Biochemist: The target is GTP diphosphokinase from Bacillota, with this sequence: MSEIKWNEFLIPYSQAVDELKIKFRNLRKEFLEKNEHSPIEFVTGRVKTVDSIKEKMRRRFISKELLEQDMQDIAGIRIQCQFVEDIYEVAKLLHIREDMRVIEERDYIANSKPSGYRSYHVVIEYPIQTSNGQINILAEIQIRTLAMNFWSTIEHSLNYKYKGDFPEEINERLKRAAEASFMLDEEMSKIREEIQDAQQYFTDRKRDLNGPTEQDKK

The starting minibinder is: SRLERLAGIIGMVEFIIRILKARINRQKRNGDSEDDIEDSELLLKFMKKQLRRLESAYDKTAAEVRAAAQ

Folding the sequences together gives this model.
């Protein structure tokens, strides 16, 4: 454990996080410049702390020699989406990119965890150009709607104050947050349909106002 | 009813907004990194955007229910 020079070890992971954030934010900008709905609302990213790496190595029995290949989430990216449907669009966009390779996908939306946790996880192999040539690193991309953060937002606030023993009133709020998260995503899908219907109506109306057309869908 | 569902969702989003505001104030007092604060502020901005959409959906649904009752 004391043999790893963590600052040097983490340099390519920090570089990957910075590069990936820029790439996904530029993808969002591309949609917006075309006046299209972007499947990406915002992107954050983080390198796992040394303490978290060490703890996970101990818990999962990951050796120093196999750390880079056995721990997939040292470089972490979070992509936030407005609609559940956007999550699957982002996943498709990741598959067609040539600057990274998808090696694993885990759909925790269709197969939610017992805790109520929902997310879509993608592990990519990402090439980093260093002063010593190219290396490939693993990064985990988590793709979520806003609602999928409800439970974790509350839990994060509580972990600051408690040591894992939550009052029963708080457990009830966590349960309600999981239920509200699911209901919010259902309502957002209805709103998405309403927006799409309105956009089609206004597109047809603009065409009618600009000149005659056979378009008469109503 | 959809009004009852929307009201419940709105209440939860308002609660999450309060949690995020408190988190941001604490992060600023504690001198947390600019990246951590910015991440929290992005999430808050997105929650407020969704709250406005939900409130609009609530108002629209309430008007439809009132019209149908005549």
């Amino acid at each position: 454990m004391s043999e790893i020079k963590w600052n040097e070890f983490l340099i390519p992971y920090s570089q990957a996080v910075d590069e990936l954030k820029i790439k996904f934010r530029n993808l969002r900008k591309e949609f917006l410049e075309k006046n299209e709905h972007s499947p990406i609302e915002f992107v954050t990213g983080r390198v796992k702390t040394v303490d978290s790496i060490k703890e996970k190595m101990r818990r999962r029995f990951i050796s120093k020699e196999l750390l880079e290949q056995d721990m997939q989430d040292i470089a972490g990216i979070r992509i936030q989406c407005q609609f559940v449907e956007d999550i699957y669009e982002v996943a498709k966009l990741l598959h067609i990119r040539e600057d990274m390779r998808v090696i694993e996908e885990r759909d925790y939306i269709a197969n939610s965890k017992p805790s109520g946790y929902r997310s879509y996880h993608v592990v990519i192999e990402y090439p980093i150009q260093t002063s010593n040539g190219q290396i490939n690193i693993l990064a985990e991309i988590q793709i979520r709607t806003l609602a999928m953060n409800f439970w974790s937002t509350i839990e994060h606030s509580l972990n600051y104050k408690y040591k894992g023993d939550f009052p029963e009133e708080i457990n009830e709020r966590l349960k309600r947050a999981a239920e509200a998260s699911f209901m919010l995503d259902e309502e957002m899908s209805k709103i998405r349909e309403e927006i799409q219907d309105a956009q089609q109506y206004f597109t047809d109306r603009k065409r009618d106002l600009n000149g005659p057309t056979e378009q008469d869908k109503k | 009813s959809r009004l009852e569902r929307l009201a419940g969702i709105i209440g939860m989003v308002e609660f999450i907004i309060r949690i995020l505001k408190a988190r941001i104030n604490r992060q600023k007092r504690n001198g947390d990194s600019e990246d951590d604060i910015e991440d929290s502020e992005l999430l808050l901005k997105f929650m407020k955007k969704q709250l406005r959409r939900l409130e609009s959906a609530y108002d629209k649904t309430a008007a439809e229910v009132r019209a149908a009752a005549q």

Structural biologist: All the structures and binding effects here come from computation rather than measurement.

Biochemist: With that binder as the reference, what does I19F do?

Structural biologist: It is predicted to diminish binding, so I19 stays. This isoleucine on binder helix 1 rests against target T153. A phenyl ring may be too bulky there, but the mutant has no reliably modelled position in which to check.

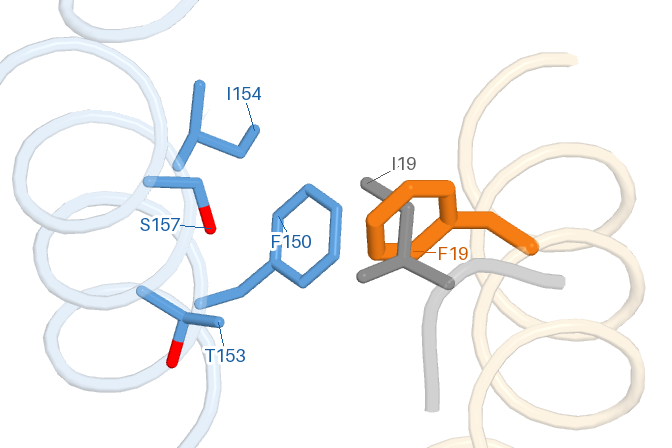
I19F beside target F150, T153 and I154, with the old side chain gray, the new one orange and target residues blue. Here and below, any dashes link polar atoms that lie close in one sampled model; the discussion ignores those that don't recur across predictions.

Biochemist: What about F46S, on helix 2?

Structural biologist: Predicted binding is greatly improved, and this mutant becomes the reference. Phenylalanine touches target E41, F42 and L146. Serine keeps those neighbours and adds a hydrogen bond to E41, suggesting that a small hydroxyl suits this partly polar spot better than a large ring.

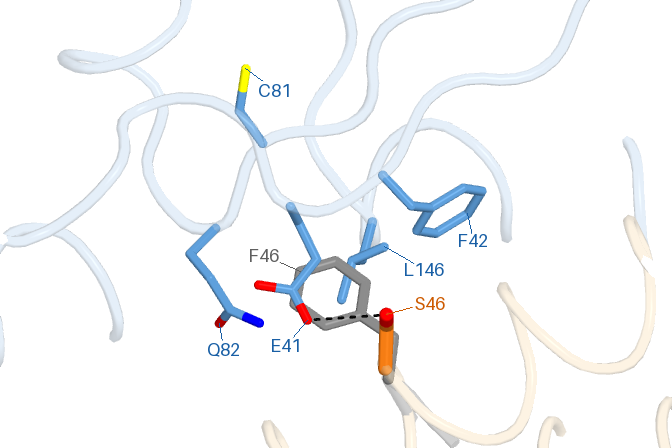
F46S with target E41, F42, Q82 and L146.

Biochemist: And L43E together with Q50E?

Structural biologist: The pair underperforms badly in silico and is dropped. Binder E43 keeps leucine's contact with target F42 and forms a salt bridge to target R78. Binder E50 hydrogen-bonds to target Q82 but loses target L184, and helix 1 sheds contacts too. Burying charge beside the target's hydrophobic L146 and M188 may be costly, though neither substitution is isolated.

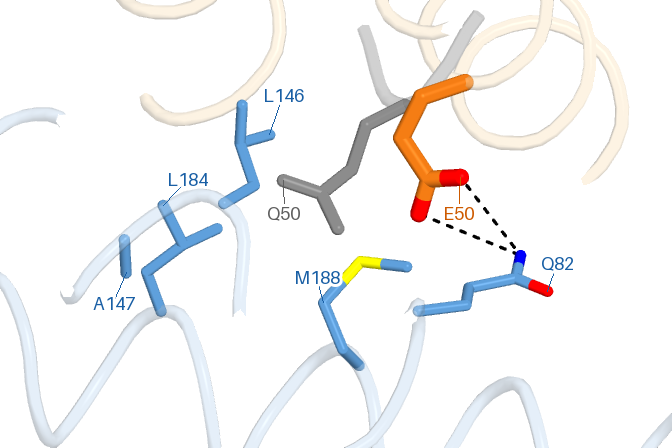
Q50E among target Q82, L146, L184 and M188.

Biochemist: How does I9N fare?

Structural biologist: Predicted binding is reduced, so the reference stands. On helix 1, isoleucine spans target M183, L184 and E187, whereas asparagine reaches only L184. Binder M12 and V13 also pick up that leucine, but apparently this does not repay the lost hydrophobic contact.

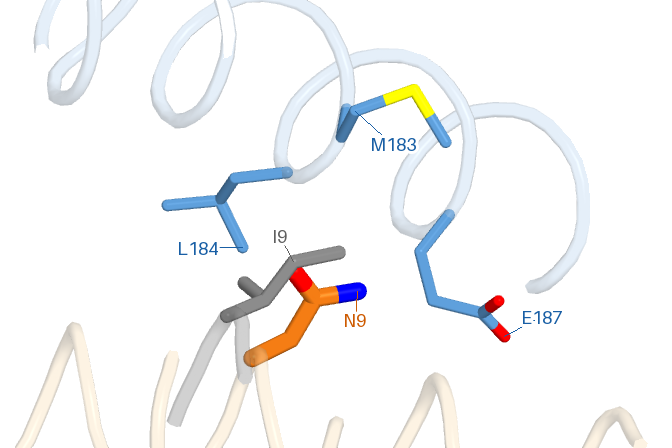
I9N facing target M183, L184 and E187.

Biochemist: Suppose I9N is combined with I16Y?

Structural biologist: That mutant outperforms the reference in silico, and both substitutions carry forward. Tyrosine, midway along helix 1, keeps isoleucine's contacts with target F150 and T153, gives up I154, and hydrogen-bonds to T153 and the N149 backbone. Binder N9 bonds to the backbone of target L184. Since I9N alone underperforms, the gain probably comes from tyrosine, which offers both a broad ring and a polar tip.

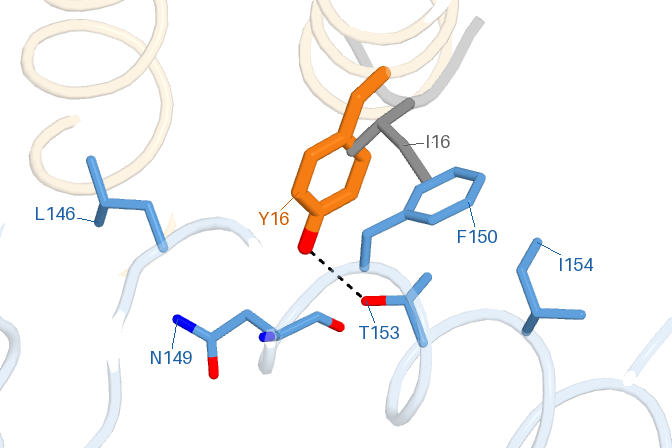
I16Y with target N149, F150, T153 and I154.

Biochemist: What happens with M12I and Q50E?

Structural biologist: They are predicted to diminish binding sharply, and neither is kept. In the reference, binder M12 nestles among target F150, A180 and L184, while binder Q50 hydrogen-bonds to target Q82 and touches L146 and M188. The mutant cannot be placed with confidence, so the cause could be isoleucine's branched shape, glutamate's charge, or both.

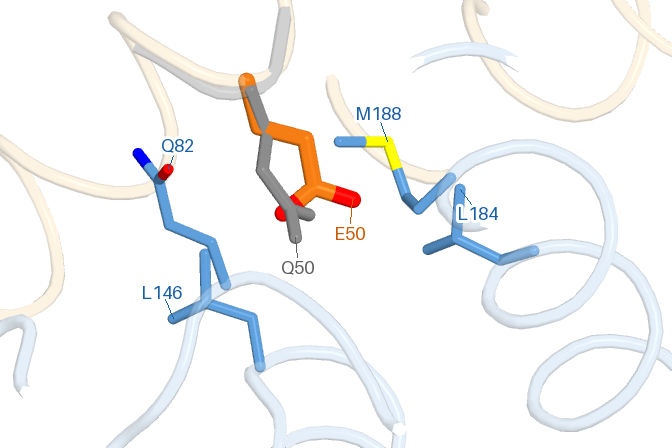
Q50E near target Q82, L146, L184 and M188.

Biochemist: How about L6Y with Y16L?

Structural biologist: Predicted binding is greatly reduced, leaving the reference in place. Binder L6, early in helix 1, lies against target E187. At position 16, leucine cannot supply tyrosine's hydrogen bonds to target N149 and T153. That is a plausible cost, but the mutant's placement is uncertain and L6Y may contribute.

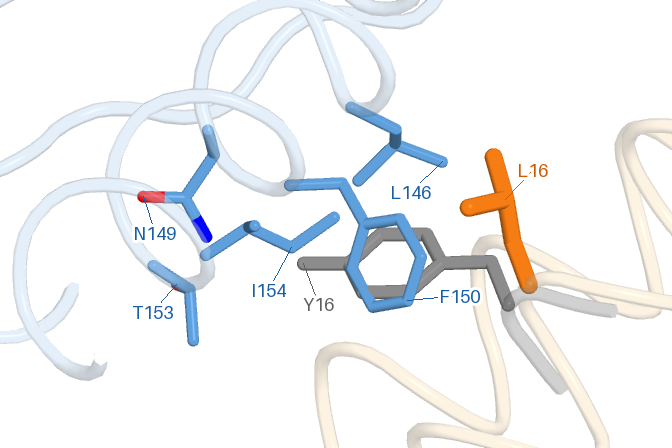
Y16L beside target N149, F150 and T153.

Biochemist: What does M47A do?

Structural biologist: It is predicted to boost binding and joins the reference. Alanine on helix 2 still touches target L146, as methionine does. Binder M12 now reaches target S181, binder Y16 reaches target L146, and binder S46 hydrogen-bonds to target Q80, although the bonds to the target backbone at N149 and L184 disappear. The smaller side chain may let its neighbours settle more snugly.

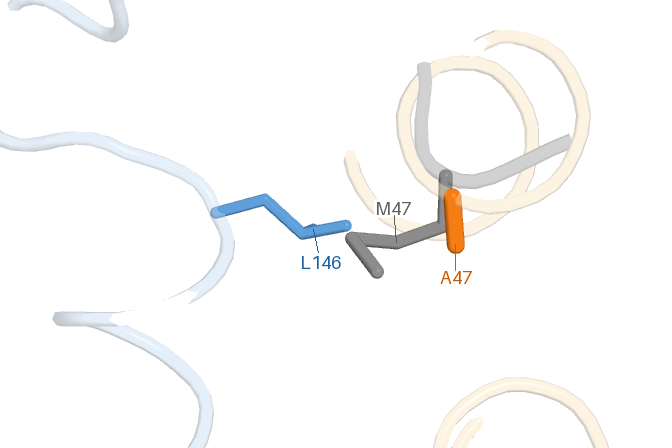
M47A against target L146.

Biochemist: And L6R plus N9I?

Structural biologist: This mutant underperforms in silico, so L6 and N9 remain. Isoleucine regains target M183 and E187, and arginine forms salt bridges to target E187 and E194. However, binder R2 loses its bridges to those same glutamates, so the new arginine may merely displace an existing one. The two substitutions' effects cannot be separated.

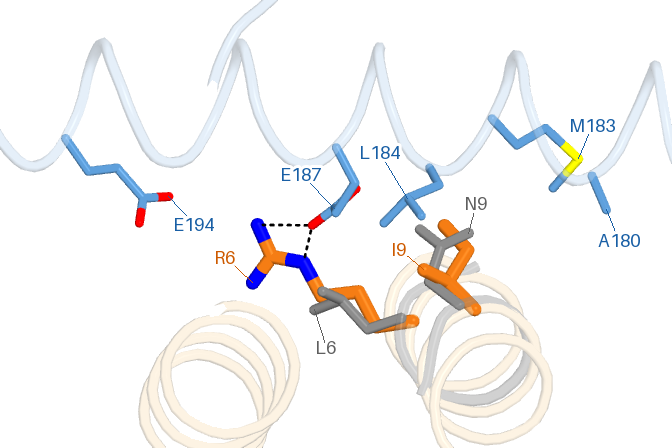
N9I and L6R with target M183, L184, E187 and E194.

Biochemist: What is the effect of L42K?

Structural biologist: Predicted binding is essentially unchanged, and the reference keeps leucine. Either side chain on helix 2 leans on target F42. Lysine's long hydrocarbon stem probably stands in for leucine, and its charge sits near the similarly positive target R25 without an evident net penalty.

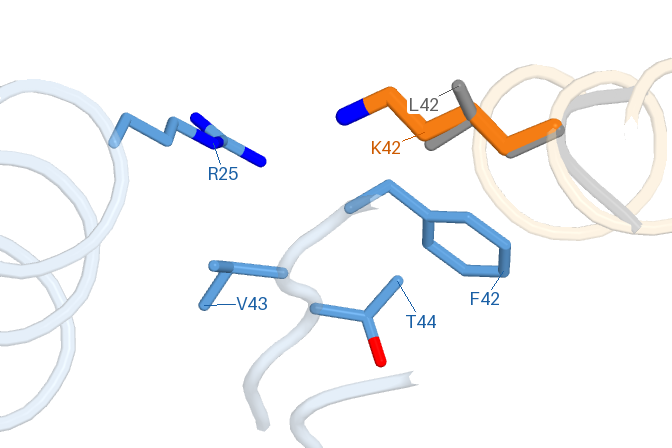
L42K near target R25, F42 and T44.

Biochemist: How does L6F compare?

Structural biologist: It performs about the same in silico and is not adopted. Both residues touch target E187, so the ring finds no additional partner. Binder N9 recovers its hydrogen bond to the target L184 backbone, with no clear benefit.

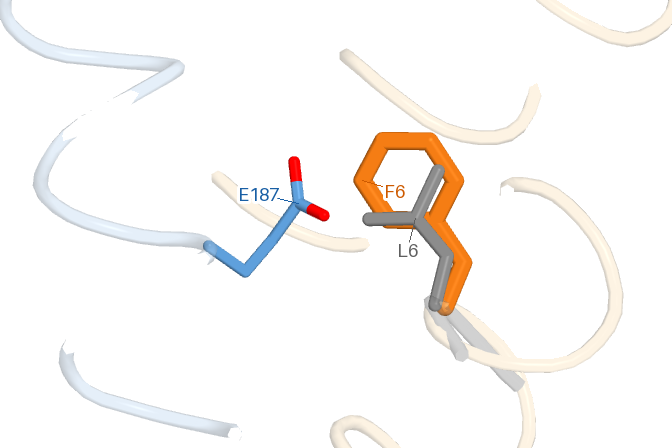
L6F beside target E187.

Biochemist: What about Y16N with S46N?

Structural biologist: Together they are predicted to diminish binding severely, so both are discarded. Binder N16 retains target F150 but loses L146 and the hydrogen bond to T153. Binder N46 touches target F42 instead of bonding to E41 and Q80. A new salt bridge from binder K49 to target E41 does not rescue the pair. Polarity without the matching shape seems insufficient, though each substitution's share is unknown.

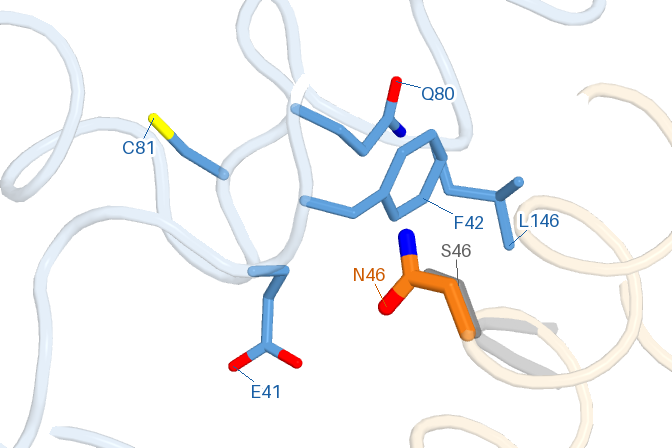
S46N among target E41, F42, Q80 and L146.

Biochemist: And L42V combined with A47F?

Structural biologist: That combination underperforms by a wide margin in silico, and the reference holds. Valine still meets target F42 and phenylalanine meets target L146, but binder M12 and F15 both lose target F150. A bulky residue at 47 may shift helix 1, which would fit alanine's advantage over methionine, although L42V could also matter.

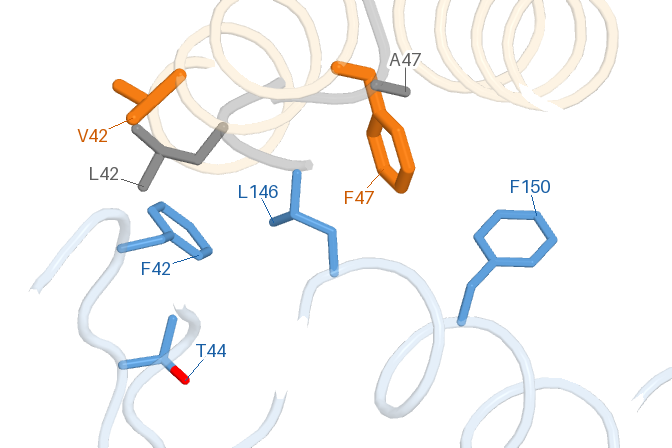
L42V and A47F with target F42, T44, L146 and F150.

Biochemist: What comes of F15S?

Structural biologist: Predicted binding stays about level, and F15 is retained. Its ring on helix 1 contacts target F150, which serine only grazes, so that particular contact appears to contribute little.

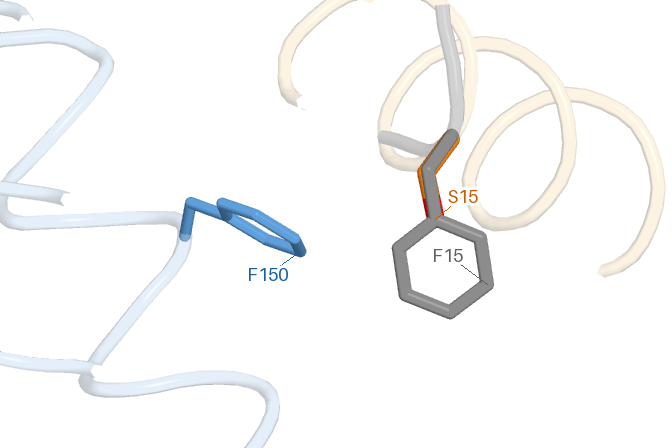
F15S next to target F150.

Biochemist: How about R26E?

Structural biologist: It makes no appreciable difference in silico, so R26 stays. Neither side chain at this helix 1 position keeps a consistent contact with the target, which probably explains why reversing the charge is tolerated.

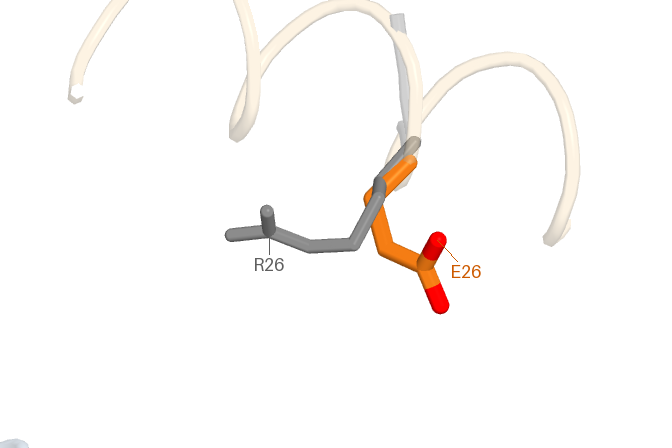
R26E, with no target residue close enough to be drawn.

Biochemist: Which design is best overall?

Structural biologist: The reference carrying I9N, I16Y, F46S and M47A. Its interface is confidently modelled, and its predicted binding is greatly improved over the start. Its sequence is: SRLERLAGNIGMVEFYIRILKARINRQKRNGDSEDDIEDSELLLKSAKKQLRRLESAYDKTAAEVRAAAQ

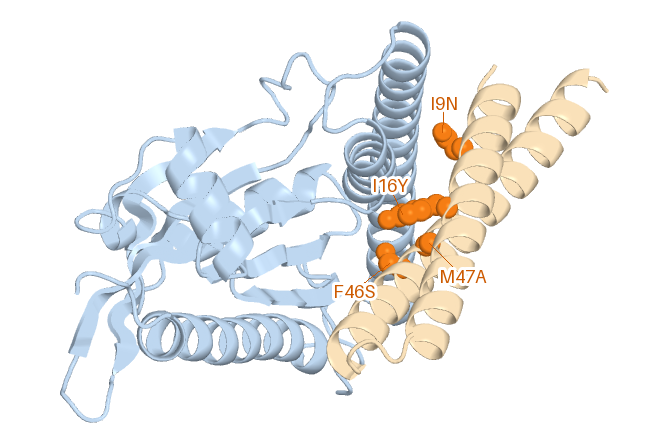
The whole final complex, with the target pale blue, the binder pale orange and the side chains that differ from the start as orange spheres.

Biochemist: What does this target want from a binder?

Structural biologist: The predictions favor two helices covering the target's hydrophobic L146, F150, L184 and M188, with hydrogen bonds around that patch. The clearest preferences in the binder are tyrosine at 16 to reach target F150 and T153, a small hydroxyl at 46 for target E41 and Q80, and a small side chain at 47 against target L146.

Binder M12, L43 and a neutral Q50 look worth keeping, though that evidence comes from paired substitutions. Binder V13 and L54 add hydrophobic cover, and R2 pairs with target E187 and E194. Binder N9 is carried along without any demonstrated benefit of its own, while positions 15, 26 and 42 tolerate the single substitutions tried, as 6 does phenylalanine.

The predictions disfavor phenylalanine at binder positions 19 and 46 and, less certainly, a ring at 47, glutamate at 50, or an arginine at 6 competing with R2.